How does a small helical protein grip a row of β-strands? This site on the arginine repressor of the Enterobacter cloacae complex offers greasy side chains and stretches of polar backbone, with charged residues around them. An 83-residue minibinder has to cover that mixture without stranding polar groups away from water. All structures and outcomes here are computed, and none has been checked by experiment.

Target sequence (possibly one domain of the protein): MNPQLRPAPDAARTVSEMVVSVEHNSEFILIHTVAGYGRAVARILDYHQLPEILGVVAGSSIVWVAPRVVKRTALVHKQINYFTQNALIFTKNRLH

Starting binder: SERIRRILEAADPGFVPQVIQMLAKIARLRETTPGFVRILENIILSELRRLGEPDDLRAEVRAFLRDAAREHGIRVRFEDDPQ

Predicted complex (target, then binder):
């Protein structure tokens, strides 16, 4: 089943609405999120299986993204920025 | 290493399970290097810094990761492992 063909919406919001900033260094990417949305953003990244991402670790308002290839951290940063602008999040009561 | 675990679990009980999951992913890579564990060390150090801890805790973080890997039967290589 392709999840992008079957959204289950009550309310849909782009991931970018929950993302404050996306930063990187030479080793990993940091996604700063609205408080309480770190795990939701991380879950969405895992769901979409971006091939250059090894894995993610989420806190309450931050997501650490490990690139599969460290030399490509800047590329992963660009991929995440494009992804966060177009991905949808379906939320219920999480904004409270 | 027990200090690190206690700090992380007190701040977010879900953080350590995510770290263990990442260790398992690193262990399954066909072409792994100690650099992947170094990335995980840096992620944990970043979280500790956010929590107000000193920034000289790499050795303790590494010990925590060794213990966590051993406890879960995960085999990974660290940068300072002897040859």
């Amino acid at each position: 089943m392709n999840p992008q063909l079957r959204p289950a919406p009550d309310a849909a919001r782009t991931v970018s609405e929950m993302v404050v900033s996306v930063e990187h260094n030479s080793e990993f990417i940091l996604i700063h999120t609205v408080a309480g949305y770190g795990r939701a953003v991380a879950r969405i990244l895992d769901y979409h299986q971006l091939p250059e991402i090894l894995g993610v670790v989420a806190g309450s308002s931050i997501v650490w993204v490990a690139p599969r290839v460290v030399k490509r951290t800047a590329l992963v940063h660009k991929q995440i920025n494009y992804f966060t602008q177009n991905a949808l999040i379906f939320t219920k009561n999480r904004l409270h | 290493s027990e200090r690190i675990r206690r700090i992380l679990e007190a701040a977010d009980p879900g953080f350590v399970p995510q770290v263990i999951q990442m260790l398992a992913k690193i262990a399954r890579l066909r072409e792994t290097t100690p650099g992947f564990v170094r990335i995980l060390e840096n992620i944990i150090l970043s979280e500790l810094r956010r929590l107000g801890e000193p920034d000289d805790l790499r050795a303790e973080v590494r010990a925590f990761l060794r213990d966590a890997a051993r406890e879960h039967g995960i085999r990974v290589r660290f940068e300072d492992d002897p040859q």

The binder lays its second and third helices against the target. Each round makes one or more swaps in the parent sequence, the best design so far, and is compared with it.

Round 1. Binder K25, in helix 2, only grazes target D46, L54 and G55, while binder R38, in helix 3, has no lasting contact. What does K25I/R38E do?

Result: It is expected to reduce affinity greatly, and the variant has no reliable placement on the target. Losing a positive charge near target D46 may matter, but either swap could be responsible.

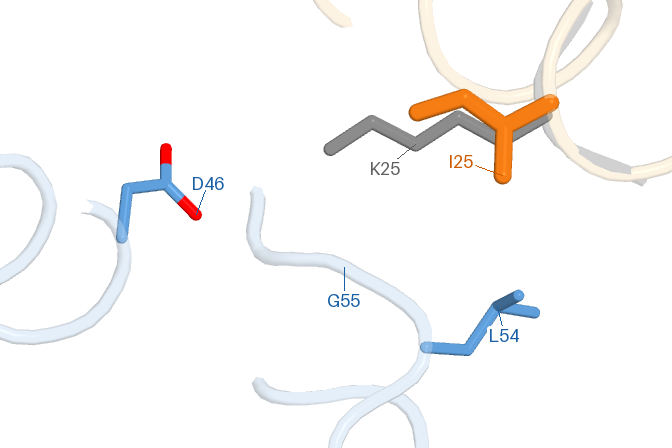
K25I is overlaid on the parent's pose near target D46, L54 and G55, with the old side chain gray, the new one orange and target residues blue. Throughout, dashed lines are the polar contacts of just the one model drawn; the discussion ignores those that don't recur across predictions.

Round 2. Binder I43, in helix 3, rests on the target's aromatic F28 and W64. How does I43M compare?

Result: The swap is predicted to be tolerated, and the parent stays. Methionine keeps both rings and reaches target A66, so a flexible hydrophobic chain seems to serve about as well as a branched one.

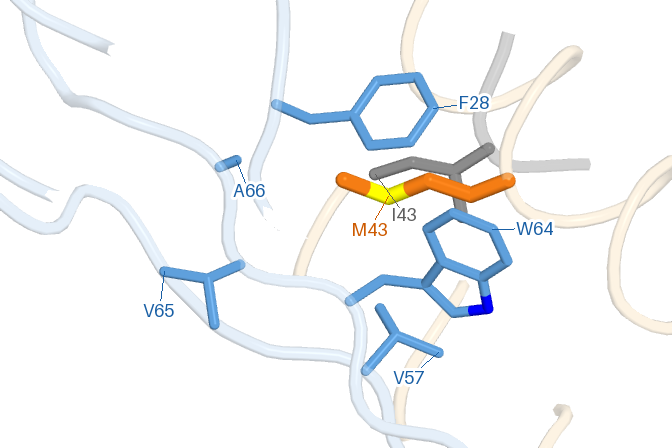
I43M is shown with target F28, W64 and A66.

Round 3. Binder Q18, in helix 2, lies against target V57 and A58 and hydrogen-bonds to the A58 backbone. Binder L29, in a loop, touches target L54. What follows from Q18M/L29F?

Result: The pair is predicted to be very damaging, leaving the binding pose uncertain. Methionine cannot replace glutamine's hydrogen bond, although the bulkier F29 could also be at fault.

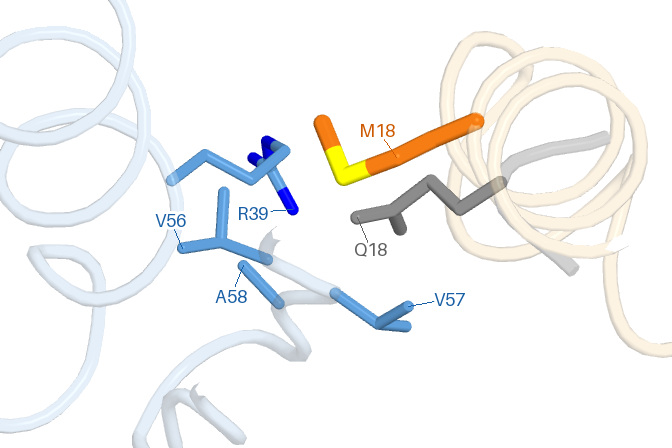
Q18M is shown with target V57 and A58.

Round 4. Binder K25 sits just within reach of target D46, L54 and G55. What happens when K25E reverses its charge?

Result: This is expected to hurt badly, and no dependable pose emerges. Glutamate probably repels target D46, which would make this lysine more important than its light contact suggests.

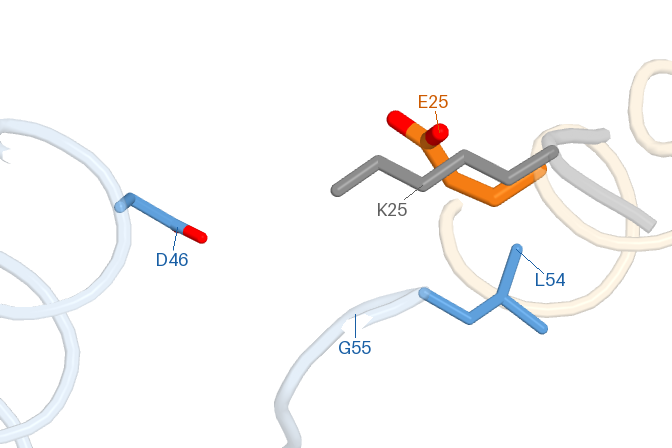
K25E is overlaid on the parent's pose beside target D46, L54 and G55.

Round 5. Binder I43 meets target F28 and W64. How does a ring of its own, through I43W, fare there?

Result: Affinity is expected to fall, and the complex is no longer modelled with confidence. Since isoleucine and methionine both fit, tryptophan is probably too large or rigid for the space.

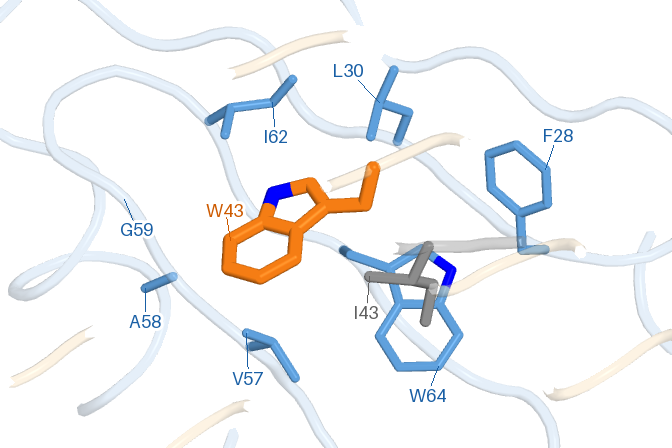
I43W is shown with target F28, V57 and W64.

Round 6. What if binder K25, at the fringe of target D46, L54 and G55, becomes polar but neutral through K25Q?

Result: The swap is predicted to be damaging, though less so than K25E, and the pose is again uncertain. Together the variants suggest that this position needs positive charge, with polarity alone falling short.

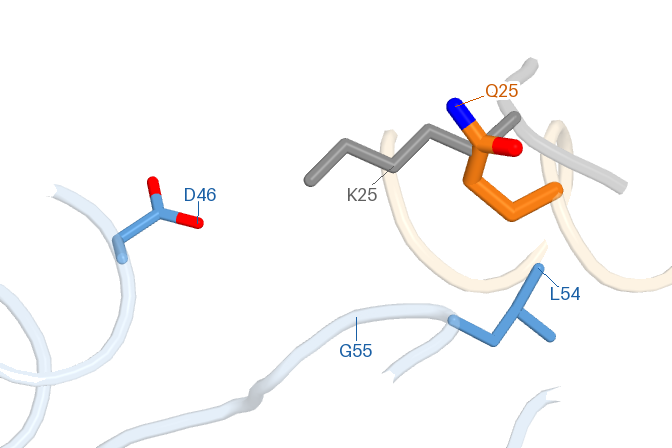
K25Q is shown with target D46, L54 and G55.

Round 7. Binder Q18 touches target V57 and A58 and bonds to the latter's backbone. What comes of trimming it with Q18A?

Result: It is expected to reduce affinity, and the variant finds no convincing pose. Alanine has no polar side-chain group, so the missing hydrogen bond is a plausible cause.

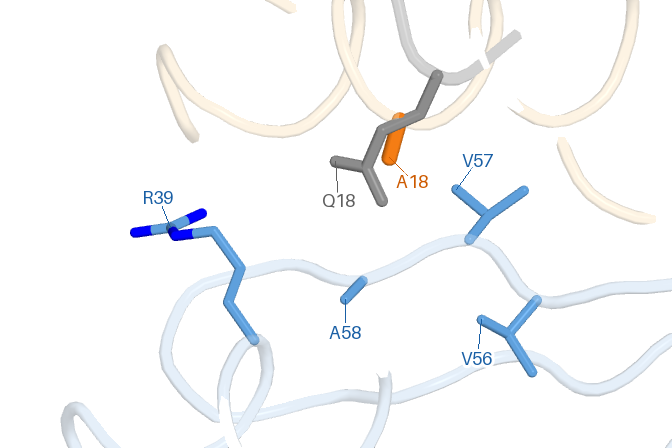
Q18A is shown with target V57 and A58.

Round 8. Binder I39, in helix 3, nestles against target F28 and V70. What does I39Y change?

Result: Predicted affinity is essentially unchanged, so the parent is kept. Tyrosine leans on target E27 instead, and binder E47 loses touch with target W64. The new packing may roughly offset the old.

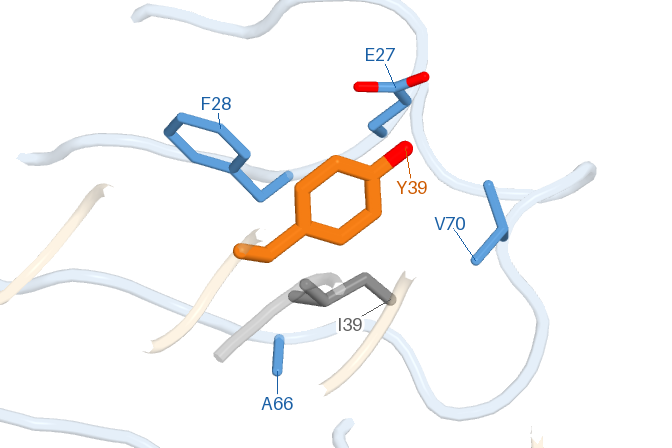
I39Y is shown with target E27, F28 and V70.

Round 9. Binder M22, in helix 2, spreads across target L54, G55, V56 and A66. What is the effect of M22G?

Result: The swap is predicted to be highly damaging, with no trustworthy pose. Glycine probably leaves a hollow in the hydrophobic interface and may also loosen the helix.

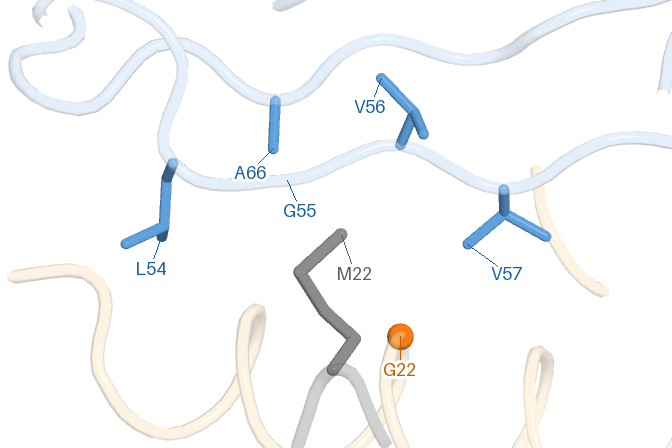
M22G is shown with target L54, G55, V56 and A66.

Round 10. Binder G35, in helix 3, makes no consistent contact with the target. What is the effect of G35E?

Result: It is expected to enhance affinity and joins the parent sequence. Glutamate now rests against target V70. It also favors a helix more than glycine does, so the gain may come from a steadier helix as well as from contact.

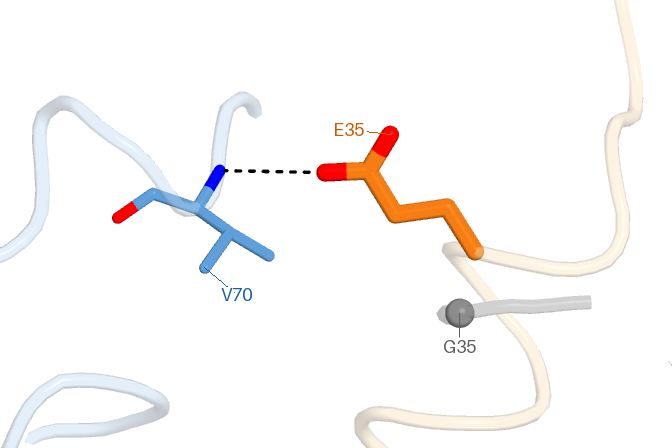
G35E is shown with target V70.

Round 11. Binder A27, in helix 2, likewise has no regular partner on the target. How does A27G fare?

Result: This is expected to hurt and is dropped. Glycine makes no lasting contact either, so the interface offers no explanation. A more flexible helix 2 is a reasonable guess.

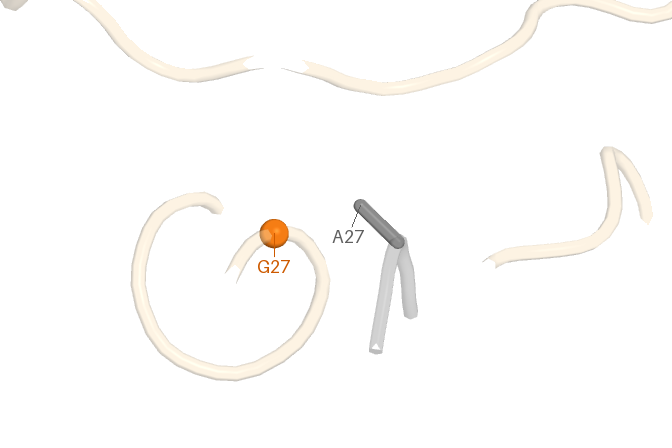
A27G is shown with no target residue close enough to draw.

Round 12. Binder Q18 still packs against target V57 and A58, with its hydrogen bond to the A58 backbone. What does Q18S do?

Result: It is expected to enhance affinity greatly and is carried forward. Serine keeps the hydrogen bond and the V57 contact. Binder M22 and I43 now reach target V57 too, and binder D12 bonds to the target's S60 backbone, while binder E35 leaves target V70 and binder S46 loses a hydrogen bond to target W64. A shorter side chain that can still make the A58 bond, as alanine cannot, may let the helices settle closer.

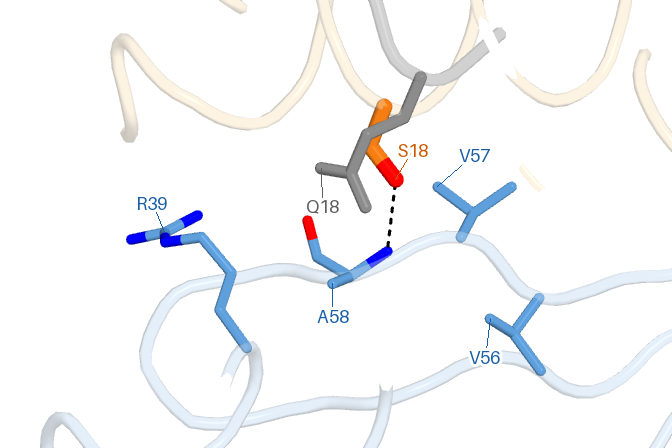
Q18S is shown with target V57 and A58.

Round 13. In helix 2, binder G14 brushes target R39 and A58, and binder S18 touches target V57 while bonding to the A58 backbone. What about G14F/S18T?

Result: The combination is predicted to be severely damaging. Threonine preserves serine's contacts, but F14 presses on target R39, which loses its salt bridge with binder D12. Binder I43 also slips off target V57. The ring may be crowding the arginine, though threonine's extra methyl cannot be ruled out.

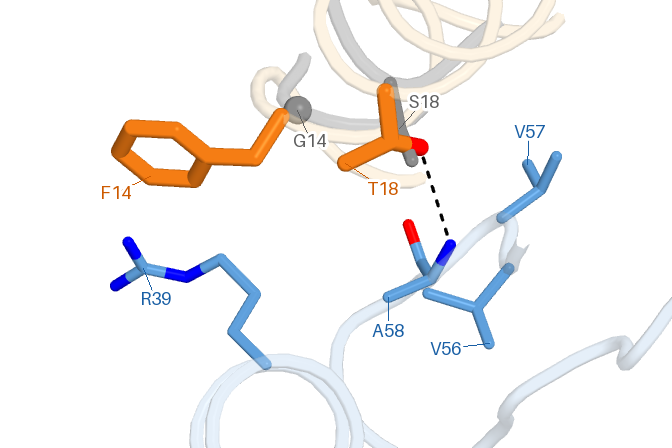
G14F/S18T is shown with target R39, V57 and A58.

Round 14. In helix 3, binder I39 now contacts target A66 and V70, and binder R50 lies against target I62. How does I39E/R50W turn out?

Result: A large drop in affinity is expected, and the pose becomes unreliable. A carboxylate on a hydrophobic patch could be costly, but so could the bulk of W50, and this round cannot separate them.

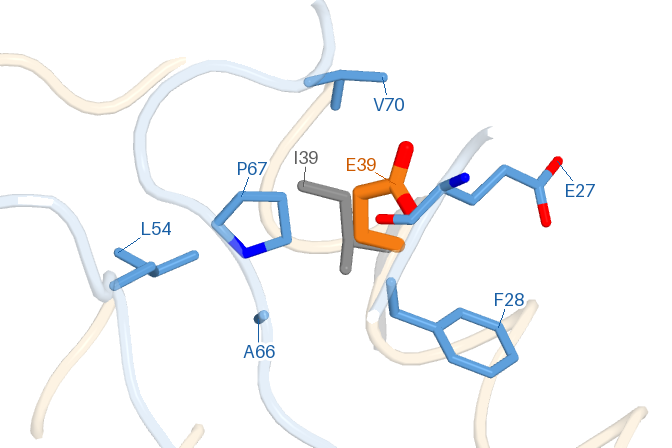
I39E is overlaid on the parent's pose among target F28, A66 and V70.

Round 15. Also in helix 3, binder S46 touches target F28 and binder E47 touches target W64. How does S46D/E47Q turn out?

Result: The pair is predicted to be advantageous, and both swaps enter the parent sequence. Both contacts persist, the binder's new D46 hydrogen-bonds to target W64, and binder R50 reaches target L30. Aspartate suits the tryptophan's ring NH, which may explain the gain, but neither swap is tried alone.

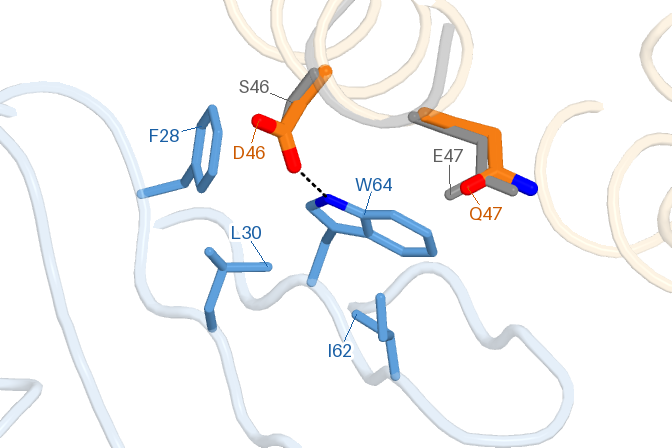
S46D/E47Q is shown with target F28, L30 and W64.

Round 16. Binder F15, in helix 2, covers target V57 and W64. What does F15R bring?

Result: It is expected to hurt severely. Arginine keeps W64 but gives up V57. Binder L29 gains contact with target L54, while binder K25 loses a hydrogen bond to that residue's backbone. A charged chain is probably a poor substitute for a ring on this greasy surface.

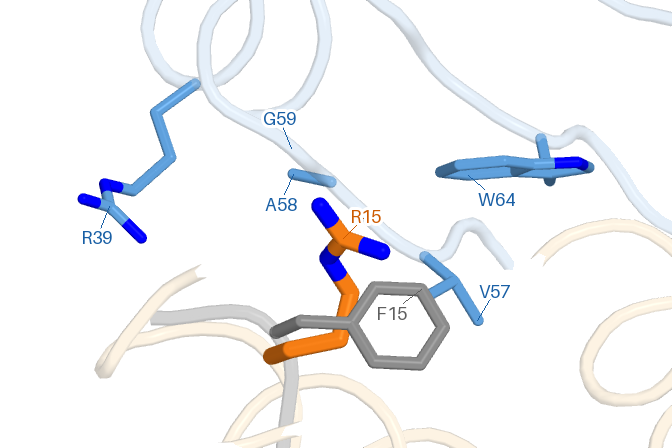
F15R is shown with target V57 and W64.

Round 17. Binder S18 touches target V57 and bonds to the A58 backbone. With the parent having changed elsewhere, what does the reversal S18Q do?

Result: Affinity is expected to decrease. Glutamine keeps the bond, and some packing returns on target A58, A66, L54 and V70. However, binder M22 leaves target V57, and binder D12 and K25 lose their bonds to the target backbone. The longer side chain seems to shift how the binder sits.

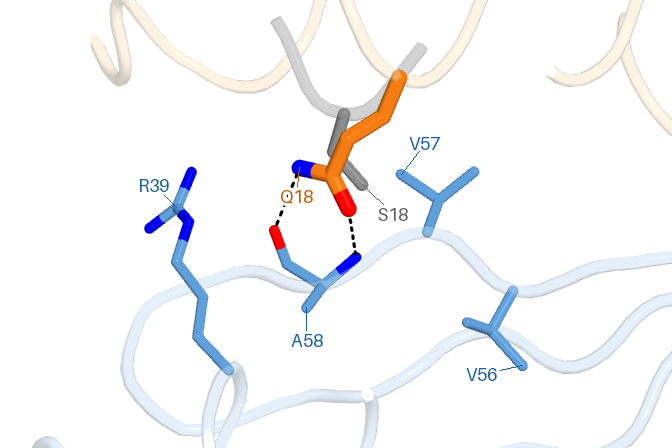
S18Q is shown with target V57 and A58.

Round 18. Binder I43 now touches target F28, V57 and W64. How does I43M fare in this setting?

Result: It is again predicted to be tolerated and is not kept. Methionine adds target V65 and A66, but binder I39 loses A66, amid small shifts elsewhere. Packing appears to be redistributed without a net benefit.

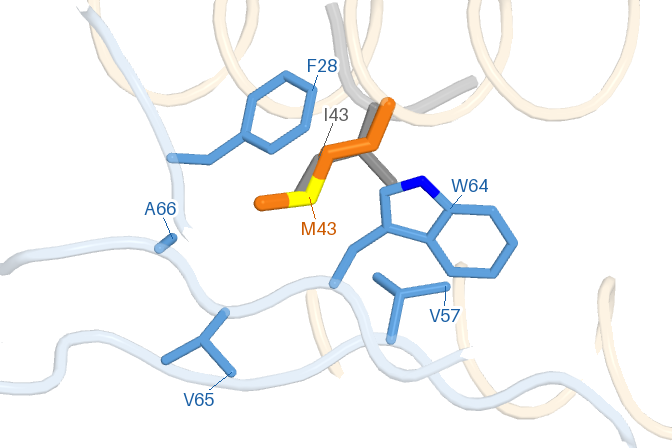
I43M is shown with target F28, V57, W64, V65 and A66.

Round 19. Binder R50 lies along target L30 and I62. What difference does R50K make?

Result: The swap is predicted to be neutral, and arginine stays. Lysine retains only I62, suggesting that the L30 contact contributes little.

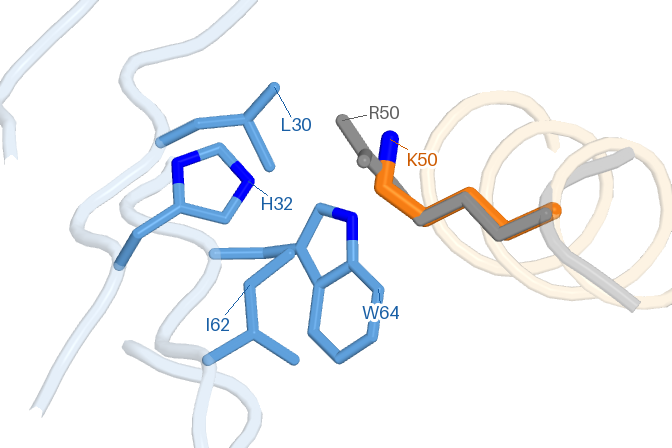
R50K is shown with target L30 and I62.

The best design comes from round 15. It carries Q18S/G35E/S46D/E47Q and is predicted to bind far better than the start, with a confidently modelled interface.

Final binder: SERIRRILEAADPGFVPSVIQMLAKIARLRETTPEFVRILENIILDQLRRLGEPDDLRAEVRAFLRDAAREHGIRVRFEDDPQ

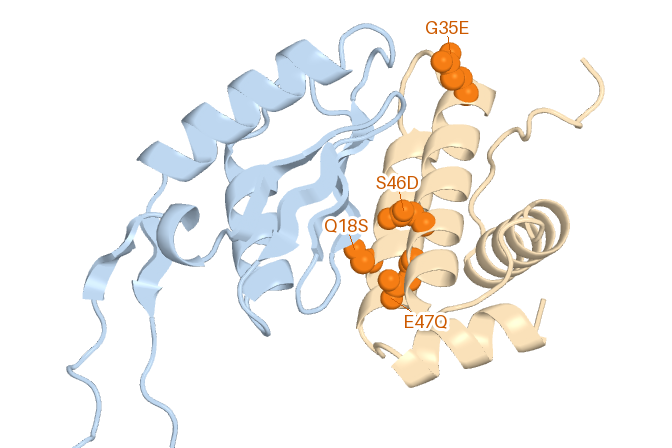
The final complex has the target in pale blue, the binder in pale orange and the side chains that differ from the start as orange spheres.

For this target, the predictions favor a hydrophobic center: binder F15 over target V57 and W64, M22 across target G55 to V57, and isoleucine or methionine at 43 against target F28 and W64. Binder F36 and I39 extend that surface over target L54, A66 and V70, with tyrosine tolerated at 39 and lysine at 50.

Around the center, they favor well-placed polar groups. Binder position 18 does best with a small serine that bonds to the target's A58 backbone. Position 25 needs a positive charge, and in the final model its lysine forms a salt bridge with target D46 and bonds to the L54 backbone. Binder D12 pairs with target R39, and the binder's D46 and Q47, favored as a pair, meet target W64.

The predictions argue against glycine at binder positions 22, 27 and 35, arginine at 15, tryptophan at 43, and a neutral or acidic residue at 25. Bulk at 14 and negative charge at 39 are also suspect, though each appears only alongside another swap.